Designing an antibody against an archaeal signal peptidase I

The target is signal peptidase I from Archaea, possibly a single domain of it: MEVLKGNFNEGNEKHRGWIIGHFIDEKSPFHSKDFEIKWGRYKKGDSKISIGKNLKSETLTIMIHGRLKIIFPEYKKTFILDKEGDYLFFPKNISHSWVAEEDCMIIGIRWPSIPNDQKIV

The starting antibody Fv, numbered sequentially along each chain: VH: EVQLVESGGGLVQPGGSLRLSCAASGFTFSNYWMSWVRQAPGKGLEWVANILPSGRFTYYLDSLKGRFTISRDNAKNSLYLQMNSLRAEDTAVYYCARASRPILGELDPWGQGTLVTVSS VL: DIQMTQSPSSLSASVGDRVTITCRASQGIYDYLAWYQQKPGKAPKLLLYAASSLASGVPSRFSGSGSGTDFTLTISSLQPEDFATYYCQQYDDFDSTFGQGTKVEIK

The predicted pose of the binder on its target:
């Protein structure tokens, strides 16, 4: 199959919004060890309850619409993404969490895509 | 149903130490940021310290750093405040409070407080 | 350290009056502001969060407005049970701070 068309609002619950990465069937064109992508649709009040970090991967979060608060306890820093195109990059091994302050749509990207790369702090 | 109950207050001499405890029930304690807030007699509210859900990071009012230590034991659903080198100006009611959501923020609920009196 | 300044320090009003209390932050805090009510001998009670969102069980006569540095708590028709001290709190920073309080007395 050379060209695929679909809609990521359908059928991505299995990986909690992650649509590309190492966890996808190896025969799928969406399997990758180089990066992983999240189609992040959140409702107001949704949050990452645990503080966590990515041991080796880097993260880019891109705001499409809504309001997302991202916190970095180690830095004592908080960032708000609330305009289309707002982004936040953070390196490996940085403790973070987030909360959706409004209904949100974001695209999350992490690289590389590695099994068991997340640690709860 | 959600309850926070402080204990450990009392009379102590200047230079002394006290350890306050807060017993939590009715919610998943390990999911929430916790705070201590104090109020001197006849005065306003003063934030003392915050601690994140795992206990890994703590934050203090600058003037209290080095004397006060916030900690938690998630297995016992308990929050603590170790107060050392106490001074008369530390006399206050000390409140335990929970972030209302599983993220740092506004405080709901509050305990009823425990009185600490520092006097010779 | 983010300083929170309330105004006035105290006020007297009659039942039915519209009461306005202000809170000013020393730097922008978006809408990360809460209001609390405290009656003598009692713990504070959350009234509003996110500057304008009403906490559960709080009467609709309480309202809040503002963003950035300037915030207002309004009681549209003061009731006898509203005699209390009111505090604002910023929670934009990991180090939270409270305003000094506004005492509301019923004439």
């Amino acid at each position: 199959m050379e060209v695929l068309k679909g809609n990521f609002n359908e059928g991505n619950e299995k990986h909690r919004g992650w649509i590309i990465g190492h966890f996808i069937d190896e025969k799928s064109p969406f399997h990758s060890k180089d990066f992983e992508i999240k189609w992040g649709r959140y409702k107001k009040g949704d949050s990452k309850i645990s503080i966590g970090k990515n041991l080796k991967s880097e993260t880019l979060t891109i705001m499409i619409h809504g309001r997302l608060k991202i916190i970095f306890p180690e830095y004592k820093k908080t960032f708000i993404l609330d305009k289309e195109g707002d982004y936040l990059f953070f390196p490996k091994n940085i403790s973070h969490s987030w909360v959706a302050e409004e209904d949100c749509m974001i695209i999350g990207i992490r690289w590389p895509s590695i099994p068991n790369d997340q640690k709860i702090v | 149903e959600v309850q926070l109950v402080e204990s450990g207050g009392g009379l102590v001499q200047p230079g002394g130490s006290l350890r306050l405890s807060c017993a939590a029930s009715g919610f998943t304690f390990s999911n929430y940021w916790m705070s201590w807030v104090r109020q001197a007699p006849g005065k306003g509210l003063e934030w003392v310290a915050n601690i994140l859900p795992s206990g890994r990071f703590t934050y203090y009012l600058d003037s209290l750093k080095g004397r006060f230590t916030i900690s938690r034991d998630n297995a016992k659903n308990s929050l603590y405040l170790q107060m050392n080198s106490l001074r008369a100006e530390d006399t206050a009611v000390y409140y335990c409070a929970r972030a209302s959501r599983p993220i740092l923020g506004e405080l709901d609920p509050w305990g009823q407080g425990t009185l600490v009196t520092v006097s010779s | 350290d983010i300083q929170m300044t309330q105004s006035p320090s105290s006020l007297s009003a009659s039942v039915g009056d519209r009461v306005t209390i202000t809170c000013r932050a020393s730097q922008g805090i978006y809408d990360y502001l809460a209001w609390y009510q405290q009656k003598p001998g009692k713990a504070p009670k959350l009234l509003l969060y996110a500057a304008s969102s009403l906490a559960s069980g709080v009467p609709s006569r309480f309202s809040g407005s503002g963003s950035g540095t300037d915030f207002t708590l309004t009681i549209s028709s003061l009731q006898p049970e509203d005699f209390a001290t009111y505090y604002c709190q910023q929670y934009d920073d990991f180090d939270s701070t409270f305003g000094q309080g506004t005492k509301v007395e019923i004439k």

All structures and binding changes here are a computer model's predictions, and none has been observed in an experiment.

1. What happens with heavy Leu52→Val, in CDR-H2? Result: the mutant comes out ahead of the starting design in the prediction. Valine keeps leucine's hydrophobic contact with target Ile51, while nearby heavy Phe57 gains contacts with target Ser95 and Val121. The shorter side chain may give that ring room to settle against the target. This mutant becomes the working design.

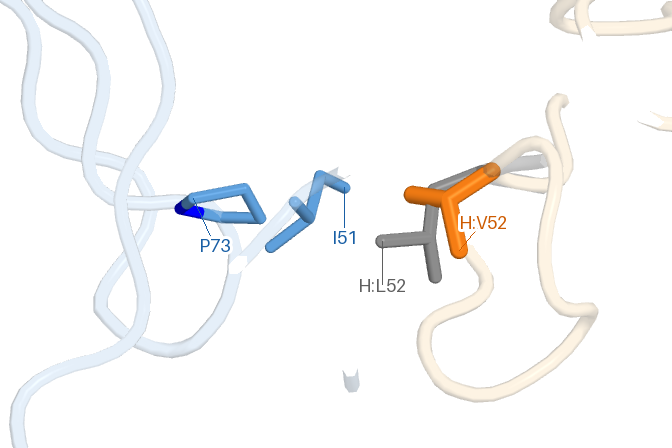
Heavy Leu52→Val near target Ile51 and Pro73, with the old side chain in gray, the new one in orange and target residues in blue. These views use one predicted model apiece and draw its polar contacts as dashes; a bond that most other predictions lack is treated as absent in the text.

2. How does the antibody fare with heavy Ser54→Arg, Phe57→Met and Tyr59→Asp together, all in CDR-H2? Result: it is far less likely to bind, by the model, which cannot place it reliably on the target. In the working design, Ser54 hydrogen-bonds to the backbone of target Val121, and Phe57 lies against target Pro73, Glu74, Ser95 and Val121. Tyr59 hydrogen-bonds to the backbone of target Pro73 and touches Lys76. Losing both rings and a small polar group plausibly dismantles this patch, though no single replacement can be blamed. None is kept.

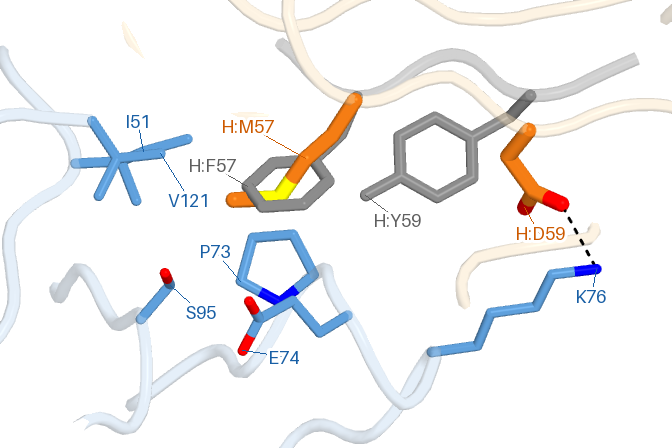
Heavy Phe57→Met and Tyr59→Asp, with target Ile51, Pro73, Glu74, Lys76, Ser95 and Val121.

3. What about heavy Tyr59→Ser on its own? Result: this is expected to hurt binding badly. Serine still touches target Lys76, but it loses both the packing against Pro73 and the hydrogen bond to that residue's backbone. The salt bridge between light Asp95 and target Lys76 also disappears. A hydroxyl alone is apparently not enough without the ring that carries it out to the target. Tyr59 stays.

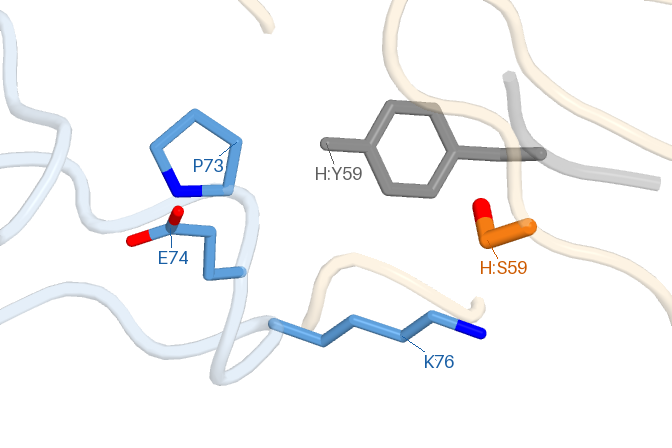
Heavy Tyr59→Ser beside target Pro73, Glu74 and Lys76.

4. What follows from light Asp31→Pro in CDR-L1, combined with Phe94→Trp and Asp95→Thr in CDR-L3? Result: the mutant scores about level with the working design in the prediction. Tryptophan keeps phenylalanine's contacts with target Ile71, Pro73 and Lys76, extends to Phe72 and Lys77, and hydrogen-bonds to Thr78 and the Lys76 backbone. Heavy Ile103 also reaches target Ile71. However, the salt bridges from light Asp31 to target Arg67 and from light Asp95 to target Lys76 are gone. So are the contacts of heavy Pro102 with target Ile49 and light Tyr30 with target Ile80. Gains and losses may cancel, and the working design is unchanged.

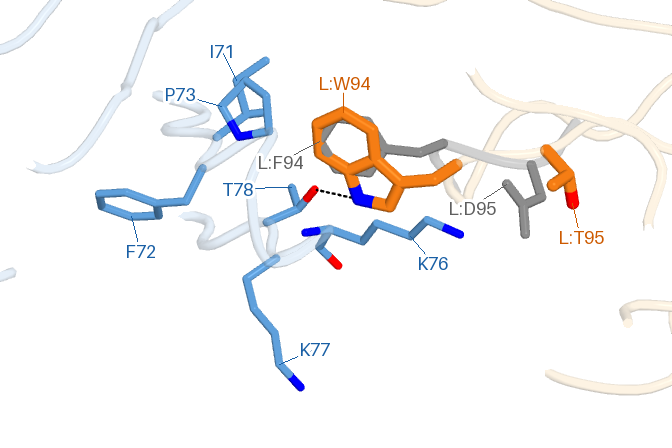
Light Phe94→Trp and Asp95→Thr along target Ile71, Phe72, Pro73, Lys76, Lys77 and Thr78.

5. Does heavy Ile103→Val, in CDR-H3, make a difference? Result: predicted binding hardly moves. Both branched, hydrophobic side chains rest against Val99 on a target strand, so isoleucine's extra carbon seems to add little. The replacement is not carried forward.

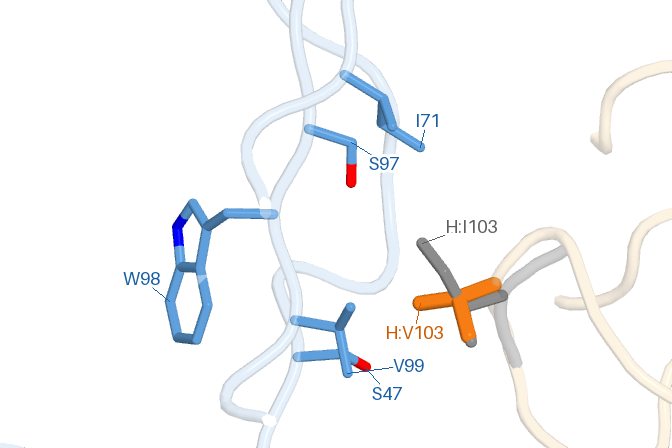
Heavy Ile103→Val near target Ser47, Ile71, Ser97, Trp98 and Val99.

6. What is the effect of light Tyr32→His, in CDR-L1? Result: it is expected to help. Tyrosine hydrogen-bonds to target Arg67 and Glu101 and lies against Lys69, Ile80 and Glu101. Histidine retains only the hydrogen bond and packing with Glu101. Meanwhile, light Asp31 comes close to that similarly charged glutamate, and heavy Pro102 loses touch with target Ile49. These contacts do not explain the gain, although a compact ring that can donate a hydrogen bond is a reasonable partner for a carboxylate. His32 joins the working design.

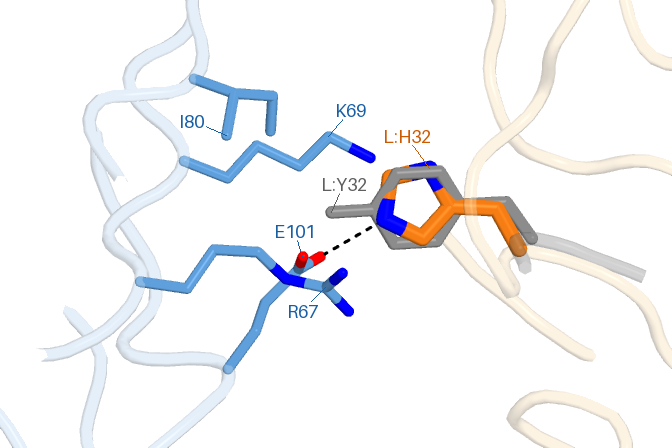
Light Tyr32→His with target Arg67, Lys69, Ile80 and Glu101.

7. How do heavy Arg56→Thr in CDR-H2 and light Asp92→Gly in CDR-L3 fare as a pair? Result: the mutant comes out neither ahead nor behind in the prediction. Threonine touches target Val121 as arginine did, and glycine gives up only a glancing contact with target Thr78. Neither original side chain formed a salt bridge with the target, which may be why their charges seem dispensable. Both replacements are set aside.

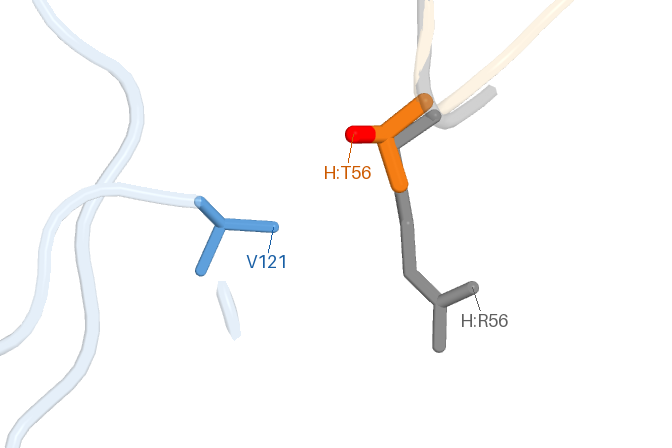
Heavy Arg56→Thr next to target Val121.

8. What if heavy Phe57→Thr is paired with light Tyr30→Thr, in CDR-L1? Result: the mutant scores far below the working design, and the model finds no dependable arrangement for the complex. Phe57 had covered target Pro73, Glu74, Ser95 and Val121, while Tyr30 lay against target Arg67 and Ile80. Threonine is probably too small to stand in for such broad rings, though their separate shares of the loss are unknown. Both aromatic residues stay.

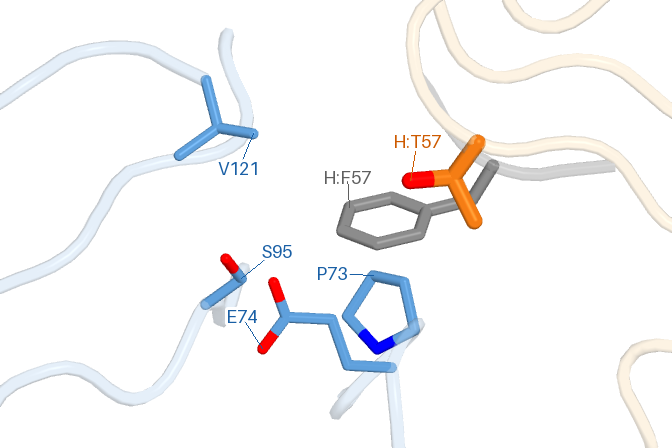
Heavy Phe57→Thr with target Pro73, Glu74, Ser95 and Val121.

9. What does heavy Pro102→Gly do in CDR-H3? Result: the model rates binding about the same. Proline only grazes the target loop at Ser47, Lys48 and Ile49, and glycine makes no lasting contact, so there seems to be little to lose. The working design remains as it was.

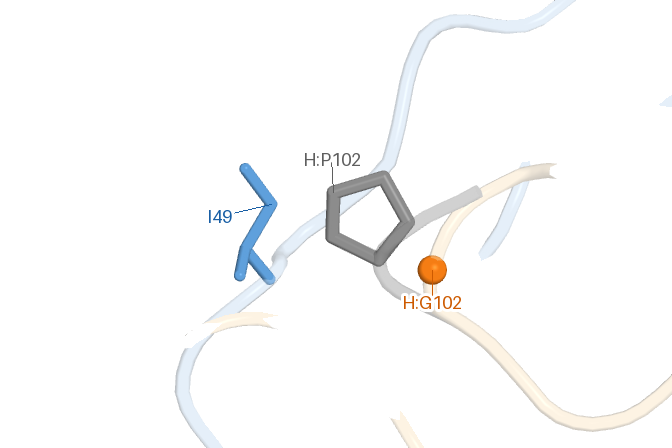
Heavy Pro102→Gly beside target Ile49.

10. And light Ala55→Gln, in CDR-L2? Result: no real change in binding is expected. Neither side chain stays in contact with the target. Heavy Ile103 picks up a contact with target Trp98, without evident benefit, and the replacement is not adopted.

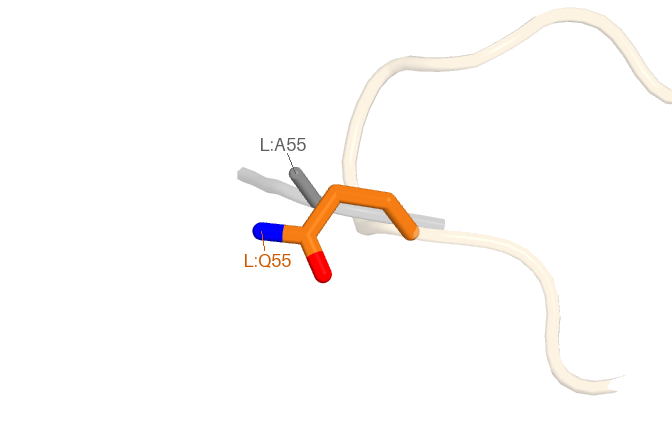
Light Ala55→Gln, with no target residue close enough to be drawn.

11. What comes of heavy Pro53→Thr in CDR-H2 together with heavy Ile103→Thr? Result: this mutant is more likely to bind, by the model. Position 53 trades a faint contact with target Ile51 for one with Ile49. Where Ile103 pressed against target Val99, threonine brushes Ser47, Lys48, Ile71, Ser97, Trp98 and Val99. Elsewhere, heavy Pro102 regains target Ile49 and light Phe94 reaches target Thr78. The benefit may come from small shifts in how the loops sit, but it cannot be assigned to either replacement. Both enter the working design.

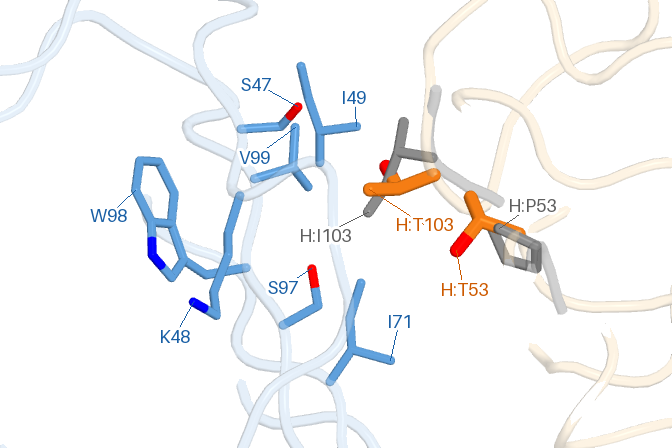
Heavy Ile103→Thr and Pro53→Thr, with target Ser47, Lys48, Ile49, Ile71, Ser97, Trp98 and Val99.

12. What happens when heavy Pro102→Gly is combined with heavy Leu104→Met in CDR-H3 and light Ser96→Phe in CDR-L3? Result: the combination scores above the working design in the prediction. Leucine only skimmed target Lys69, whereas the longer, flexible methionine settles against Thr78. Glycine loosens the contact with target Ile49, but heavy Arg101 now lies against that residue, and heavy Tyr59 gains packing with target Pro73. Light position 96 has no lasting target contact before or after. Pro102→Gly alone was neutral in an earlier design, which hints that the other replacements or the new surroundings matter, without singling any out. All three are kept.

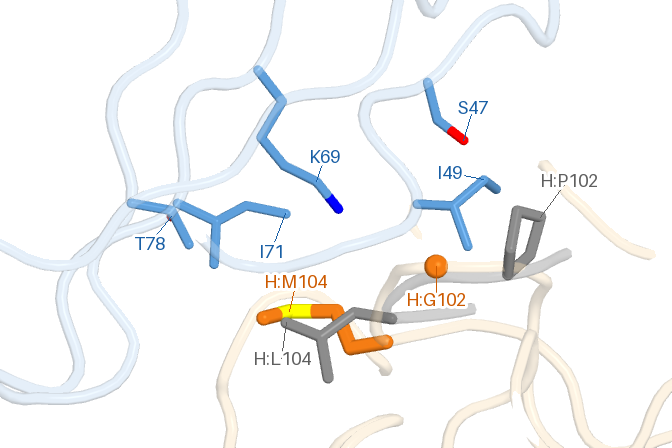
Heavy Pro102→Gly and Leu104→Met, with target Ser47, Ile49, Lys69, Ile71 and Thr78.

13. How does light His32→Glu fare? Result: it comes out far behind in the prediction. Glutamate forms a salt bridge with target Lys69, but it loses histidine's hydrogen bond to Glu101 and puts a negative charge beside that acid. Heavy Lys65 also ends up near the similarly charged target Lys76. Repulsion probably outweighs the new bridge, which fits with tyrosine and histidine both being able to donate a hydrogen bond to Glu101. His32 stays.

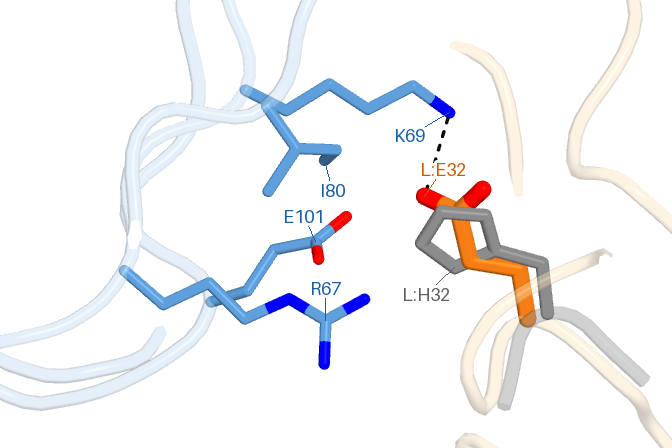
Light His32→Glu among target Arg67, Lys69, Ile80 and Glu101.

14. What about heavy Gly102→Arg with light Asp31→Trp and Phe94→His? Result: these are expected to hurt binding severely, and the antibody's position on the target becomes uncertain. Gly102 sat lightly against target Lys48, Ile49 and Ser97, and Asp31 formed a salt bridge with target Arg67. Phe94 spanned target Ile71, Pro73, Lys76, Lys77 and Thr78. Arginine and tryptophan may crowd their sites, and the smaller, more polar histidine may cover Phe94's patch poorly, but these effects cannot be separated. None is kept.

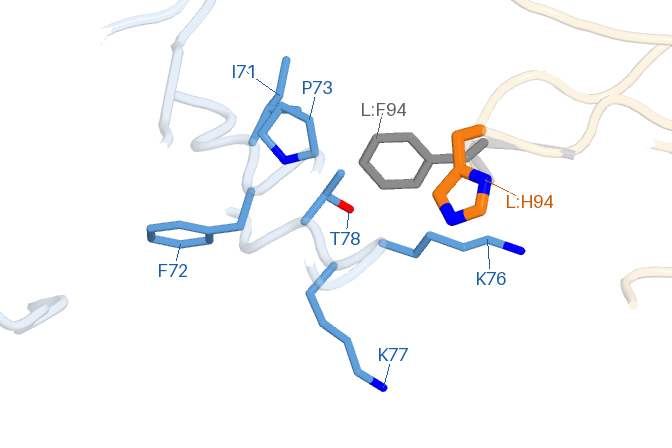
Light Phe94→His, with the mutant laid onto the earlier design's pose, beside target Ile71, Phe72, Pro73, Lys76, Lys77 and Thr78.

The best design overall is mutant 12, which scores far above the start and has a confidently predicted interface. It carries heavy Leu52→Val, Pro53→Thr, Pro102→Gly, Ile103→Thr and Leu104→Met, plus light Tyr32→His and Ser96→Phe.

Its sequence is: VH: EVQLVESGGGLVQPGGSLRLSCAASGFTFSNYWMSWVRQAPGKGLEWVANIVTSGRFTYYLDSLKGRFTISRDNAKNSLYLQMNSLRAEDTAVYYCARASRGTMGELDPWGQGTLVTVSS VL: DIQMTQSPSSLSASVGDRVTITCRASQGIYDHLAWYQQKPGKAPKLLLYAASSLASGVPSRFSGSGSGTDFTLTISSLQPEDFATYYCQQYDDFDFTFGQGTKVEIK

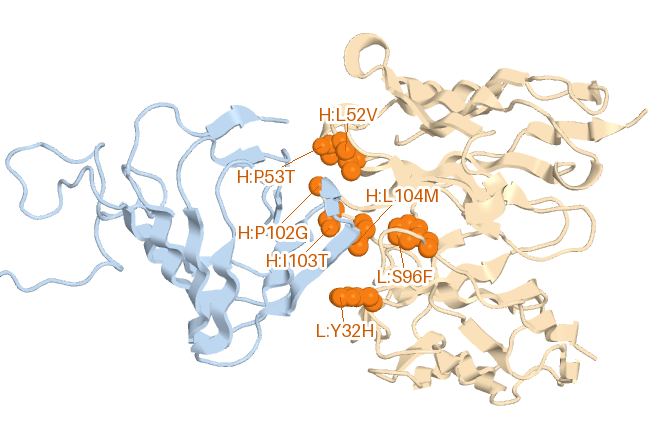
The final complex, with the target in pale blue, the antibody in pale orange and side chains that differ from the start as orange spheres.

What does this target want from a binder? The predictions favor aromatic side chains around target Pro73 and Lys76: phenylalanine at heavy 57, tyrosine at heavy 59 with its hydrogen bond to the target backbone, and a large ring at light 94. The evidence is clearest for Tyr59, the only one of these replaced alone. Around this core, the favored design has a compact valine at heavy 52 against target Ile51, heavy Ser54 bonded to the backbone of target Val121, and light Tyr30 over target Arg67 and Ile80.

Facing target Glu101, the model prefers a hydrogen-bond donor at light 32, with histidine ahead of tyrosine. Light Asp31 and Asp95 pair with target Arg67 and Lys76, although one combined mutant lost both bridges at no net predicted cost. In CDR-H3, the favored combination is glycine at 102, threonine at 103 against target Val99 and methionine at 104 against target Thr78. Heavy 56 and light 55 and 92 appear tolerant of the replacements tried.

The predictions argue against an acid at light 32 and against trading the interface's aromatic rings for small polar side chains. They also suggest caution with bulky residues at heavy 102 and light 31, which were tested only in combination.